Design review of an antibody Fv against bacterial 8-oxo-dGTP diphosphatase

This site on a bacterial 8-oxo-dGTP diphosphatase poses a mixed chemical problem. Loops present polar backbone and charged side chains, while neighboring helices and strands offer hydrocarbon surface, and the antibody has to accommodate both at once. All structures and outcomes here are computed, and none is measured.

Target: MLPIIVTAAILREGETVLITRRPLQSKHGGLWEFPGGKLDPNETPQEGLRRELREELGIDSEVGDIFEVVYFRYPQTPVLILAYECRHLDGVIQNIEVSEHRWVPVTELHRYDILPADAPIIARLQR

Starting Fv: VH: QVQLVQSGAELKKPGSSVKVSCKASGYNFNDLNINWVKQAPGQGLEWIGRIIPISANTHYNQDFKDKATLTVDKSTNTAYMELSSLRSEDTAVYYCARGRLFTLDDWGQGTLVTVSS VL: DIQMTQSPSTLSASVGDRVTITCKASENIYPFLSWYQQKPGKAPKLLIYGASNLHTGVPSRFSGSGSGTDFTLTISSLQPDDFATYYCGQAFYEPGTFGQGTKVEVK

This is the structural model for those sequences.
Amino acid sequence: MLPIIVTAAILREGETVLITRRPLQSKHGGLWEFPGGKLDPNETPQEGLRRELREELGIDSEVGDIFEVVYFRYPQTPVLILAYECRHLDGVIQNIEVSEHRWVPVTELHRYDILPADAPIIARLQR
Amino acid sequence: QVQLVQSGAELKKPGSSVKVSCKASGYNFNDLNINWVKQAPGQGLEWIGRIIPISANTHYNQDFKDKATLTVDKSTNTAYMELSSLRSEDTAVYYCARGRLFTLDDWGQGTLVTVSS
Amino acid sequence: DIQMTQSPSTLSASVGDRVTITCKASENIYPFLSWYQQKPGKAPKLLIYGASNLHTGVPSRFSGSGSGTDFTLTISSLQPDDFATYYCGQAFYEPGTFGQGTKVEVK
Repeated sequence: MLPIIVTAAILREGETVLITRRPLQSKHGGLWEFPGGKLDPNETPQEGLRRELREELGIDSEVGDIFEVVYFRYPQTPVLILAYECRHLDGVIQNIEVSEHRWVPVTELHRYDILPADAPIIARLQR
Repeated sequence: QVQLVQSGAELKKPGSSVKVSCKASGYNFNDLNINWVKQAPGQGLEWIGRIIPISANTHYNQDFKDKATLTVDKSTNTAYMELSSLRSEDTAVYYCARGRLFTLDDWGQGTLVTVSS
Repeated sequence: DIQMTQSPSTLSASVGDRVTITCKASENIYPFLSWYQQKPGKAPKLLIYGASNLHTGVPSRFSGSGSGTDFTLTISSLQPDDFATYYCGQAFYEPGTFGQGTKVEVK
């Protein structure tokens, strides 16, 4: 089965990275993740990630190099996560399609209940 | 200091049910999930499921889907596990444990449930 | 389900010995493996998370290594307090699963 393509953003400020909390009414509500989402038809991964950051957080961003690729097998369908280095260009972060956001020191990410599919990104950040 | 305090031992007859409580303190109850683990006498550890207190979303091991029901009371920072239709193979110590990033970092003291006729 | 194969099942050792316990996952779980210690009549307690990170308060004689499918717990110099049963566990994929345990007992 071909995986669903999902993008994720590594937004840094000093030694911290941005994580967001899923809406409580959503699937996996209350868990934390790196911001991003499913790729829409006819967009590049970079275009999709910029769109998701605007939709979820209200910010404009620069999408840089690929940071990590994660294959994760959910019972219904697998996902392929393309995690990119990103830079915040403009806008004040707002919780538009997320319930919460937090800048977290990379060394403290283990203190959060992170979506399983995003955990390998944390392992890479802590290497 | 994080603590998970479970209700006391239970002696039950086959066919009945039992509800085990797990009261959490020393942290924000809504920040992390609560897991339940079974340990039958002389046996290893078996994951039953988990509940995410802020949303009340549950995730069950398929082997326990028709046996265990997990709930929370956020006003008292207490998680509950109810076991239904008890049989002798349900005799075990049951633990609650706080989970984060695939680890169970604080455990309750355990609750012995004995099922005998 | 992810099968966790732990070895040995029982290990006889003396104080001061170097003890090695292995855990093999049936699939790649990255470094998302934890080690737990359990003494009779007590709850398990976390020793190591993320394959190699010592949990707060765990003595430095405990160490863990591995990634992917093959993992190792090492006690560099066994102490009297270390006679216990050790479990590896993962919850990267549901259902969470544990190894069958390794009992470390006095020789």

H: and L: mark the binder's heavy and light chains, each numbered sequentially. Residues without a prefix belong to the target.

The first candidate is H:p.Asn57Gln in CDR-H2, where the asparagine only grazes Ser26, His28 and Gly29. The predicted binding call is a gain. Glutamine hydrogen-bonds to the backbone of Leu24, Ser26, His28 and Gly29 and rests against His28. Its extra methylene probably brings the amide within reach of this loop. The edit enters the running best.

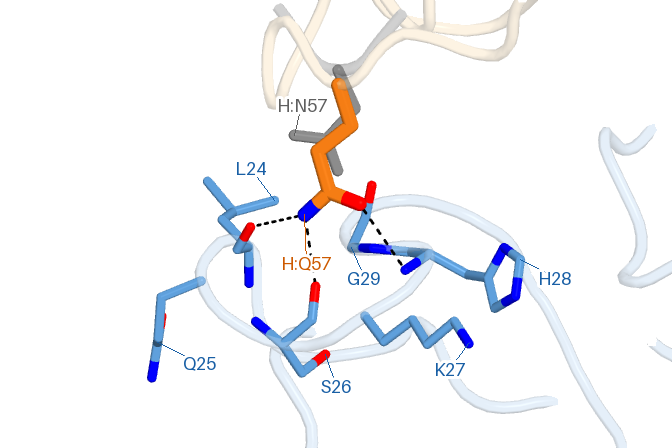
H:p.Asn57Gln beside the target loop from Leu24 to Gly29, with the old side chain gray, the new one orange and target residues blue. These views use one predicted model apiece and draw its polar contacts as dashes; the text goes by what most predictions agree on, which may be fewer bonds.

H:p.Ser55Gly removes a nearby side chain from a residue that lies against Gly29 and hydrogen-bonds to its backbone. Introduced into the binder, it gives a predicted affinity that is severely compromised. Glycine merely brushes Leu24, and H:Gln57 loses its bond to that residue. The hydroxyl likely anchors CDR-H2, and glycine may also loosen the loop. Serine stays.

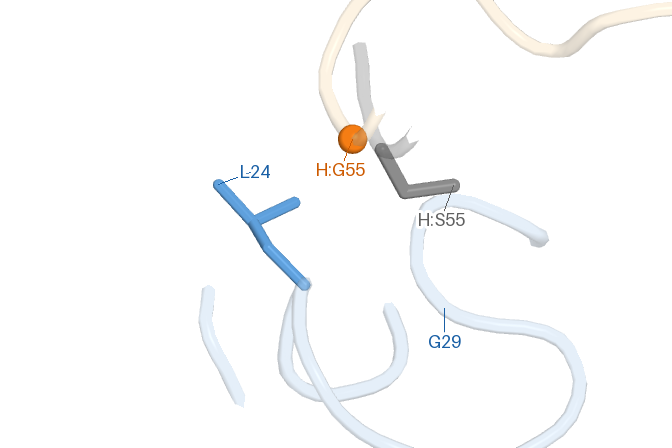
H:p.Ser55Gly with target Leu24 and Gly29.

In CDR-H3, H:p.Leu101His replaces a leucine that nestles against His110 and Ile114. This variant comes out at predicted affinity parity. Histidine keeps those contacts and adds Ile122, so its ring seems to fill the space adequately, with greater polarity perhaps offsetting the added contact. Leucine is retained.

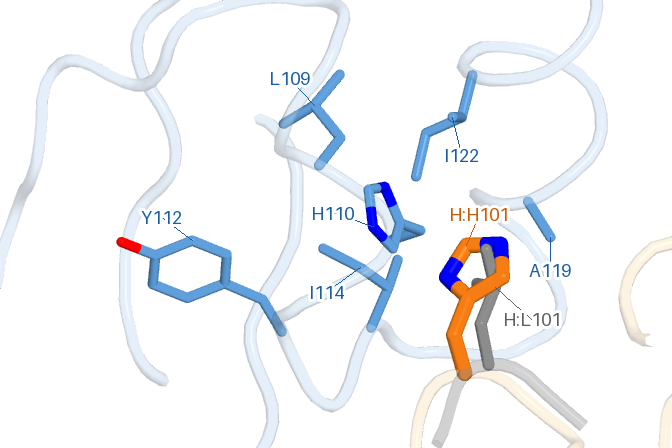
H:p.Leu101His among target His110, Ile114 and Ile122.

H:p.Asn33Thr alters a CDR-H1 residue that hydrogen-bonds to Asp113. The short version is likely better binding. Threonine preserves the bond, while H:Ile52 gains contact with His28 and Gly30, and H:His59 with His28, although H:Leu32 leaves Asp113. A more compact donor may let CDR-H2 settle closer. This candidate becomes the running best.

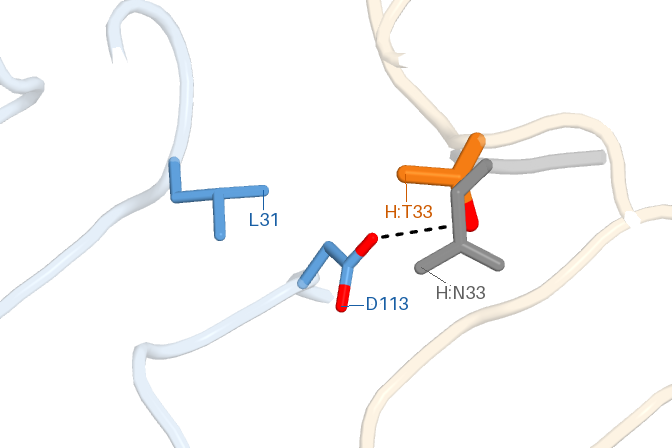
H:p.Asn33Thr with target Leu31 and Asp113.

H:p.Ile52Val trims the CDR-H2 isoleucine that now spans His28, Gly30 and Leu31. In the model, it weakens binding to the target. Valine holds Gly30 and Leu31 but misses His28, as does H:His59. The deleted carbon plausibly helps fill the space against this loop, and isoleucine is kept.

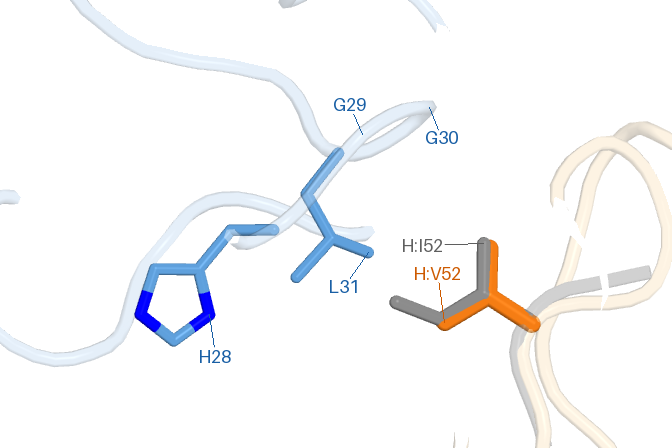
H:p.Ile52Val facing target His28, Gly30 and Leu31.

The next candidate pairs H:p.Arg50Lys with L:p.Phe32Tyr. The CDR-H2 arginine skims Leu31 and Asp113, and the CDR-L1 phenylalanine covers helical Ala119, Pro120 and Ala123. Swapped into the running best, the pair does not appreciably alter predicted binding. Lysine finds no lasting partner, while tyrosine hydrogen-bonds to the backbone of Ala119 and Ala123 but gives up Pro120. H:Ile52 and H:His59 again leave His28, so that loss alone need not be decisive. Gains and losses may cancel, and neither edit is adopted.

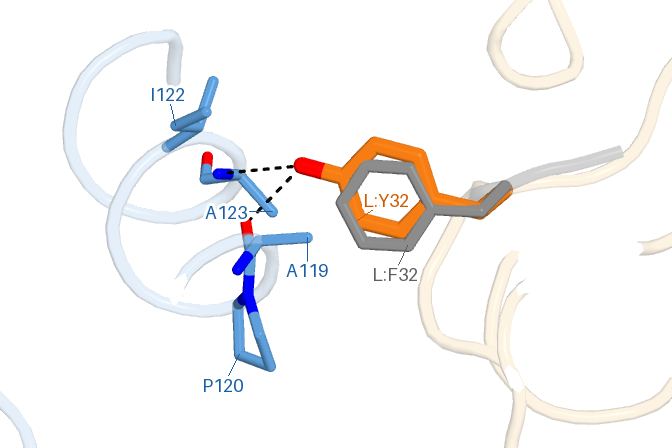
L:p.Phe32Tyr against target Ala119, Pro120, Ile122 and Ala123.

H:p.Ile52Val is then combined with L:p.Tyr93Phe. The isoleucine touches His28, Gly30 and Leu31, and the CDR-L3 tyrosine leans on Phe72 and Arg73. The predicted binding call is a large loss. Valine again misses His28, and phenylalanine keeps only Phe72. Since valine alone costs less, removing the tyrosine hydroxyl probably adds to the penalty, at least in this pairing. Both edits are dropped.

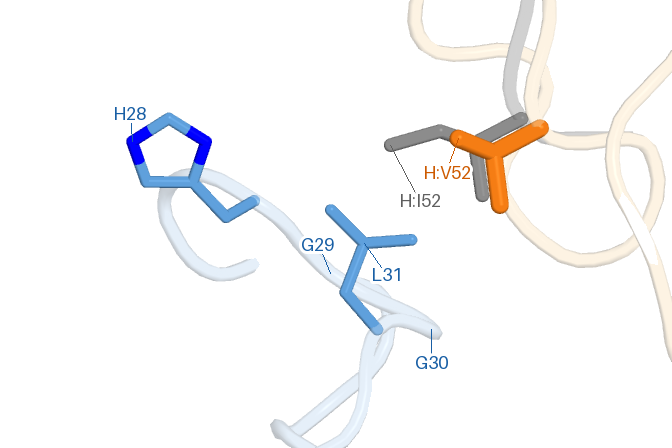
H:p.Ile52Val with target His28, Gly29, Gly30 and Leu31.

H:p.Ala56Glu comes with L:p.Phe92Leu. The CDR-H2 alanine has no persistent target contact, while the CDR-L3 phenylalanine sits against Phe72 and Pro120. Together they give a modelled affinity that is improved. Glutamate also stays clear of the target, but leucine moves onto Pro116 and Ala119. H:Phe102 gains Leu115, L:Tyr30 gains Ala123 and L:Phe32 gains Ile122, while some CDR-H2 contact and the salt bridge from L:Glu27 to Arg73 disappear. The smaller side chain may seat the light chain more snugly on the helix, though glutamate could contribute through charge, and neither edit is tested alone. Both join the running best.

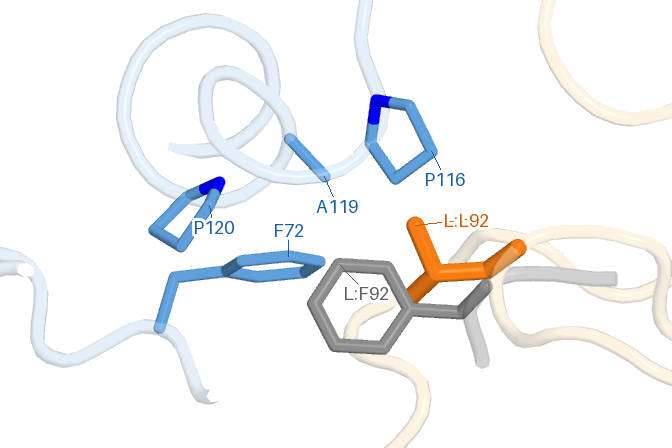
L:p.Phe92Leu near target Phe72, Pro116, Ala119 and Pro120.

H:p.Ser55Arg and L:p.Tyr30Ala replace the serine bonded to Gly29 and a CDR-L1 tyrosine lying over Pro120 and Ala123. This variant shows a steep predicted affinity loss. The model cannot place it reliably, so its contacts are unknown. Arginine may crowd the loop, and alanine may leave the helix uncovered, but their shares cannot be separated. The running best stands.

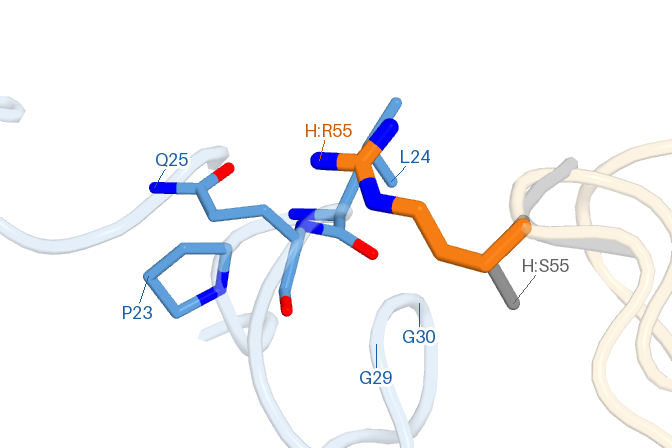
H:p.Ser55Arg, with the variant laid onto the earlier design's pose, near target Pro23, Leu24, Gln25, Gly29 and Gly30.

H:p.Asp31Ser and H:p.Arg50His exchange charged residues at the fringe of the interface, where the CDR-H1 aspartate grazes Arg21 and the arginine grazes His28 and Leu31. In short, binding is likely worse. Serine remains marginally near Arg21, and histidine has no consistent contact. The contacts do not explain the decline, which might involve electrostatics or internal loop support. The pair is set aside.

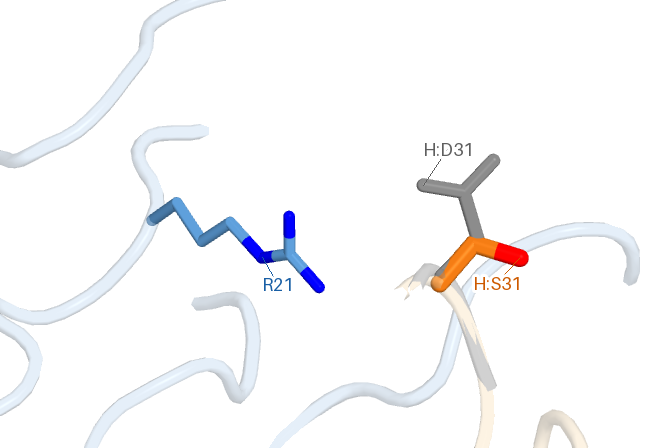
H:p.Asp31Ser with target Arg21.

H:p.Pro53Val changes a CDR-H2 proline with no regular target contact. It leaves predicted binding essentially unchanged. Valine likewise stays off the target, although H:Asp31 picks up a backbone hydrogen bond to Arg21. The loop apparently tolerates losing the proline ring, but the edit is not carried forward.

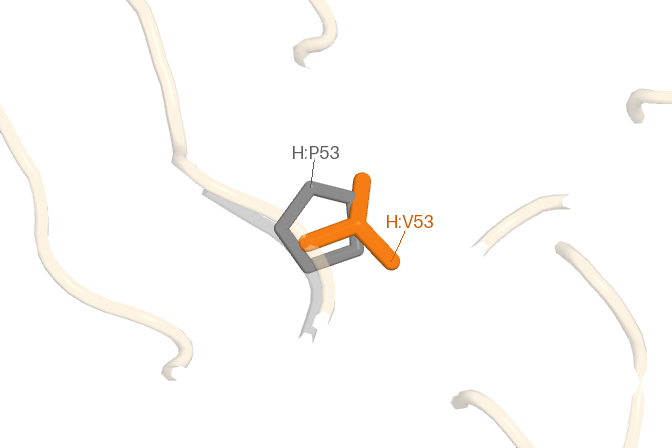
H:p.Pro53Val, with no target residue close enough to draw.

L:p.Tyr30Phe removes the hydroxyl from the ring over Pro120 and Ala123. Swapped into the running best, it makes no clear difference to computed binding. Phenylalanine keeps Pro120 and releases Ala123, suggesting that the ring against proline supplies most of this position's value. Tyrosine remains.

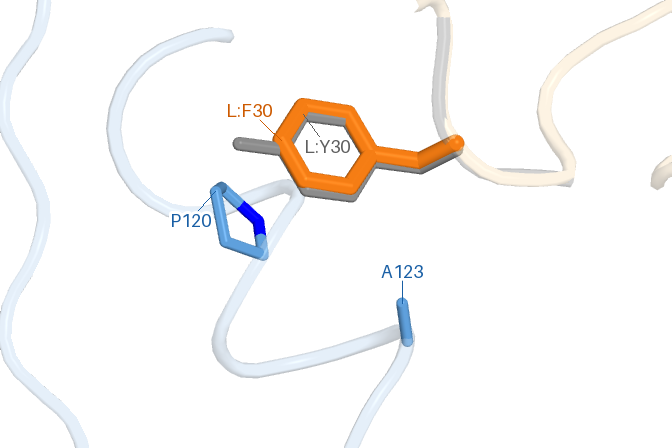
L:p.Tyr30Phe over target Pro120 and Ala123.

H:p.Asn30Ser shortens a CDR-H1 residue with a backbone hydrogen bond to Arg21. The predicted binding call is no change. Serine makes the same bond, as expected of an interaction that does not use the binder's side chain. Asparagine is kept.

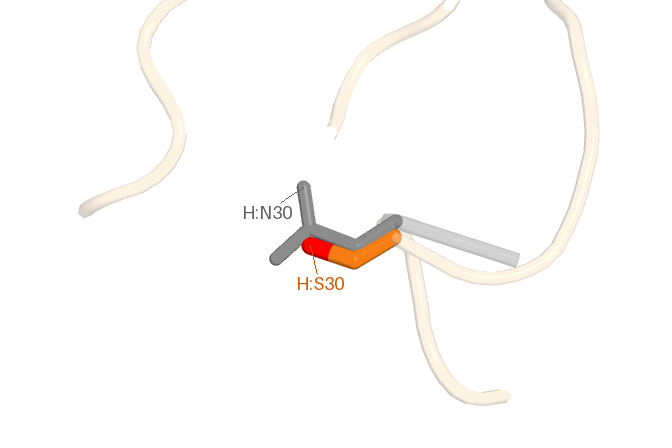
H:p.Asn30Ser, with no target residue near enough to be shown.

H:p.Asp31Pro is paired with H:p.Leu101Ile. The aspartate skims Arg21, while the leucine now contacts His110, Ile114 and Ile122 and forms a backbone-to-backbone hydrogen bond with Tyr112. Introduced together, they give a predicted affinity that is badly compromised. Proline only brushes Arg21 and Asp113, and isoleucine loses Ile114 and the Tyr112 bond. H:Asn30 and H:Ile54 leave Arg21, and H:Gln57 loses its Leu24 bond. A new bond from H:Arg100 to the Arg111 backbone and the restored Arg73 salt bridge do not compensate. Proline may distort CDR-H1, and branching near the backbone may fit position 101 poorly, but either edit could be responsible. Neither is kept.

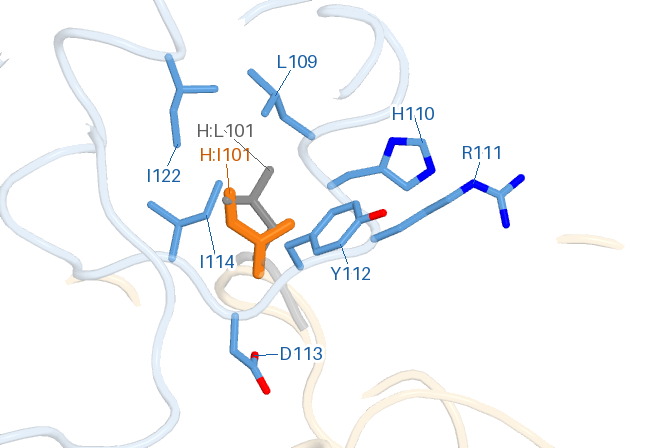
H:p.Leu101Ile beside target His110, Tyr112, Ile114 and Ile122.

The overall best design carries H:p.Asn33Thr, H:p.Ala56Glu, H:p.Asn57Gln and L:p.Phe92Leu. It is predicted to bind far better than the starting Fv, with a confidently modelled interface.

Final Fv: VH: QVQLVQSGAELKKPGSSVKVSCKASGYNFNDLTINWVKQAPGQGLEWIGRIIPISEQTHYNQDFKDKATLTVDKSTNTAYMELSSLRSEDTAVYYCARGRLFTLDDWGQGTLVTVSS VL: DIQMTQSPSTLSASVGDRVTITCKASENIYPFLSWYQQKPGKAPKLLIYGASNLHTGVPSRFSGSGSGTDFTLTISSLQPDDFATYYCGQALYEPGTFGQGTKVEVK

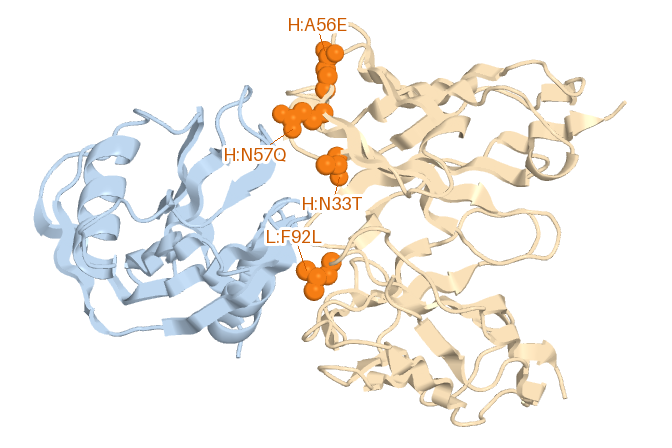
The final complex, with the target pale blue, the binder pale orange and side chains that differ from the start as orange spheres.

Along the target loop from Leu24 to Gly29, the predictions favor polar side chains of the length needed to reach its backbone, namely glutamine at H:57 and serine at H:55. They also favor isoleucine at H:52 against His28 and Leu31, and threonine at H:33 for Asp113. Across the surface from His110 to Ala123, the favored design uses hydrophobic side chains, with leucine at H:101, phenylalanine at H:102, rings at L:30 and L:32, and leucine at L:92, which is supported only alongside H:Glu56. L:Tyr93 covers Phe72, while the Arg73 salt bridge appears dispensable.

The modelled interface tolerates serine at H:30, valine at H:53, histidine at H:101 and phenylalanine at L:30. The clearest edits to avoid are glycine at H:55 and valine at H:52. On evidence from pairs only, the predictions also argue against arginine at H:55, alanine at L:30, phenylalanine at L:93, isoleucine at H:101, histidine at H:50, and serine or proline at H:31.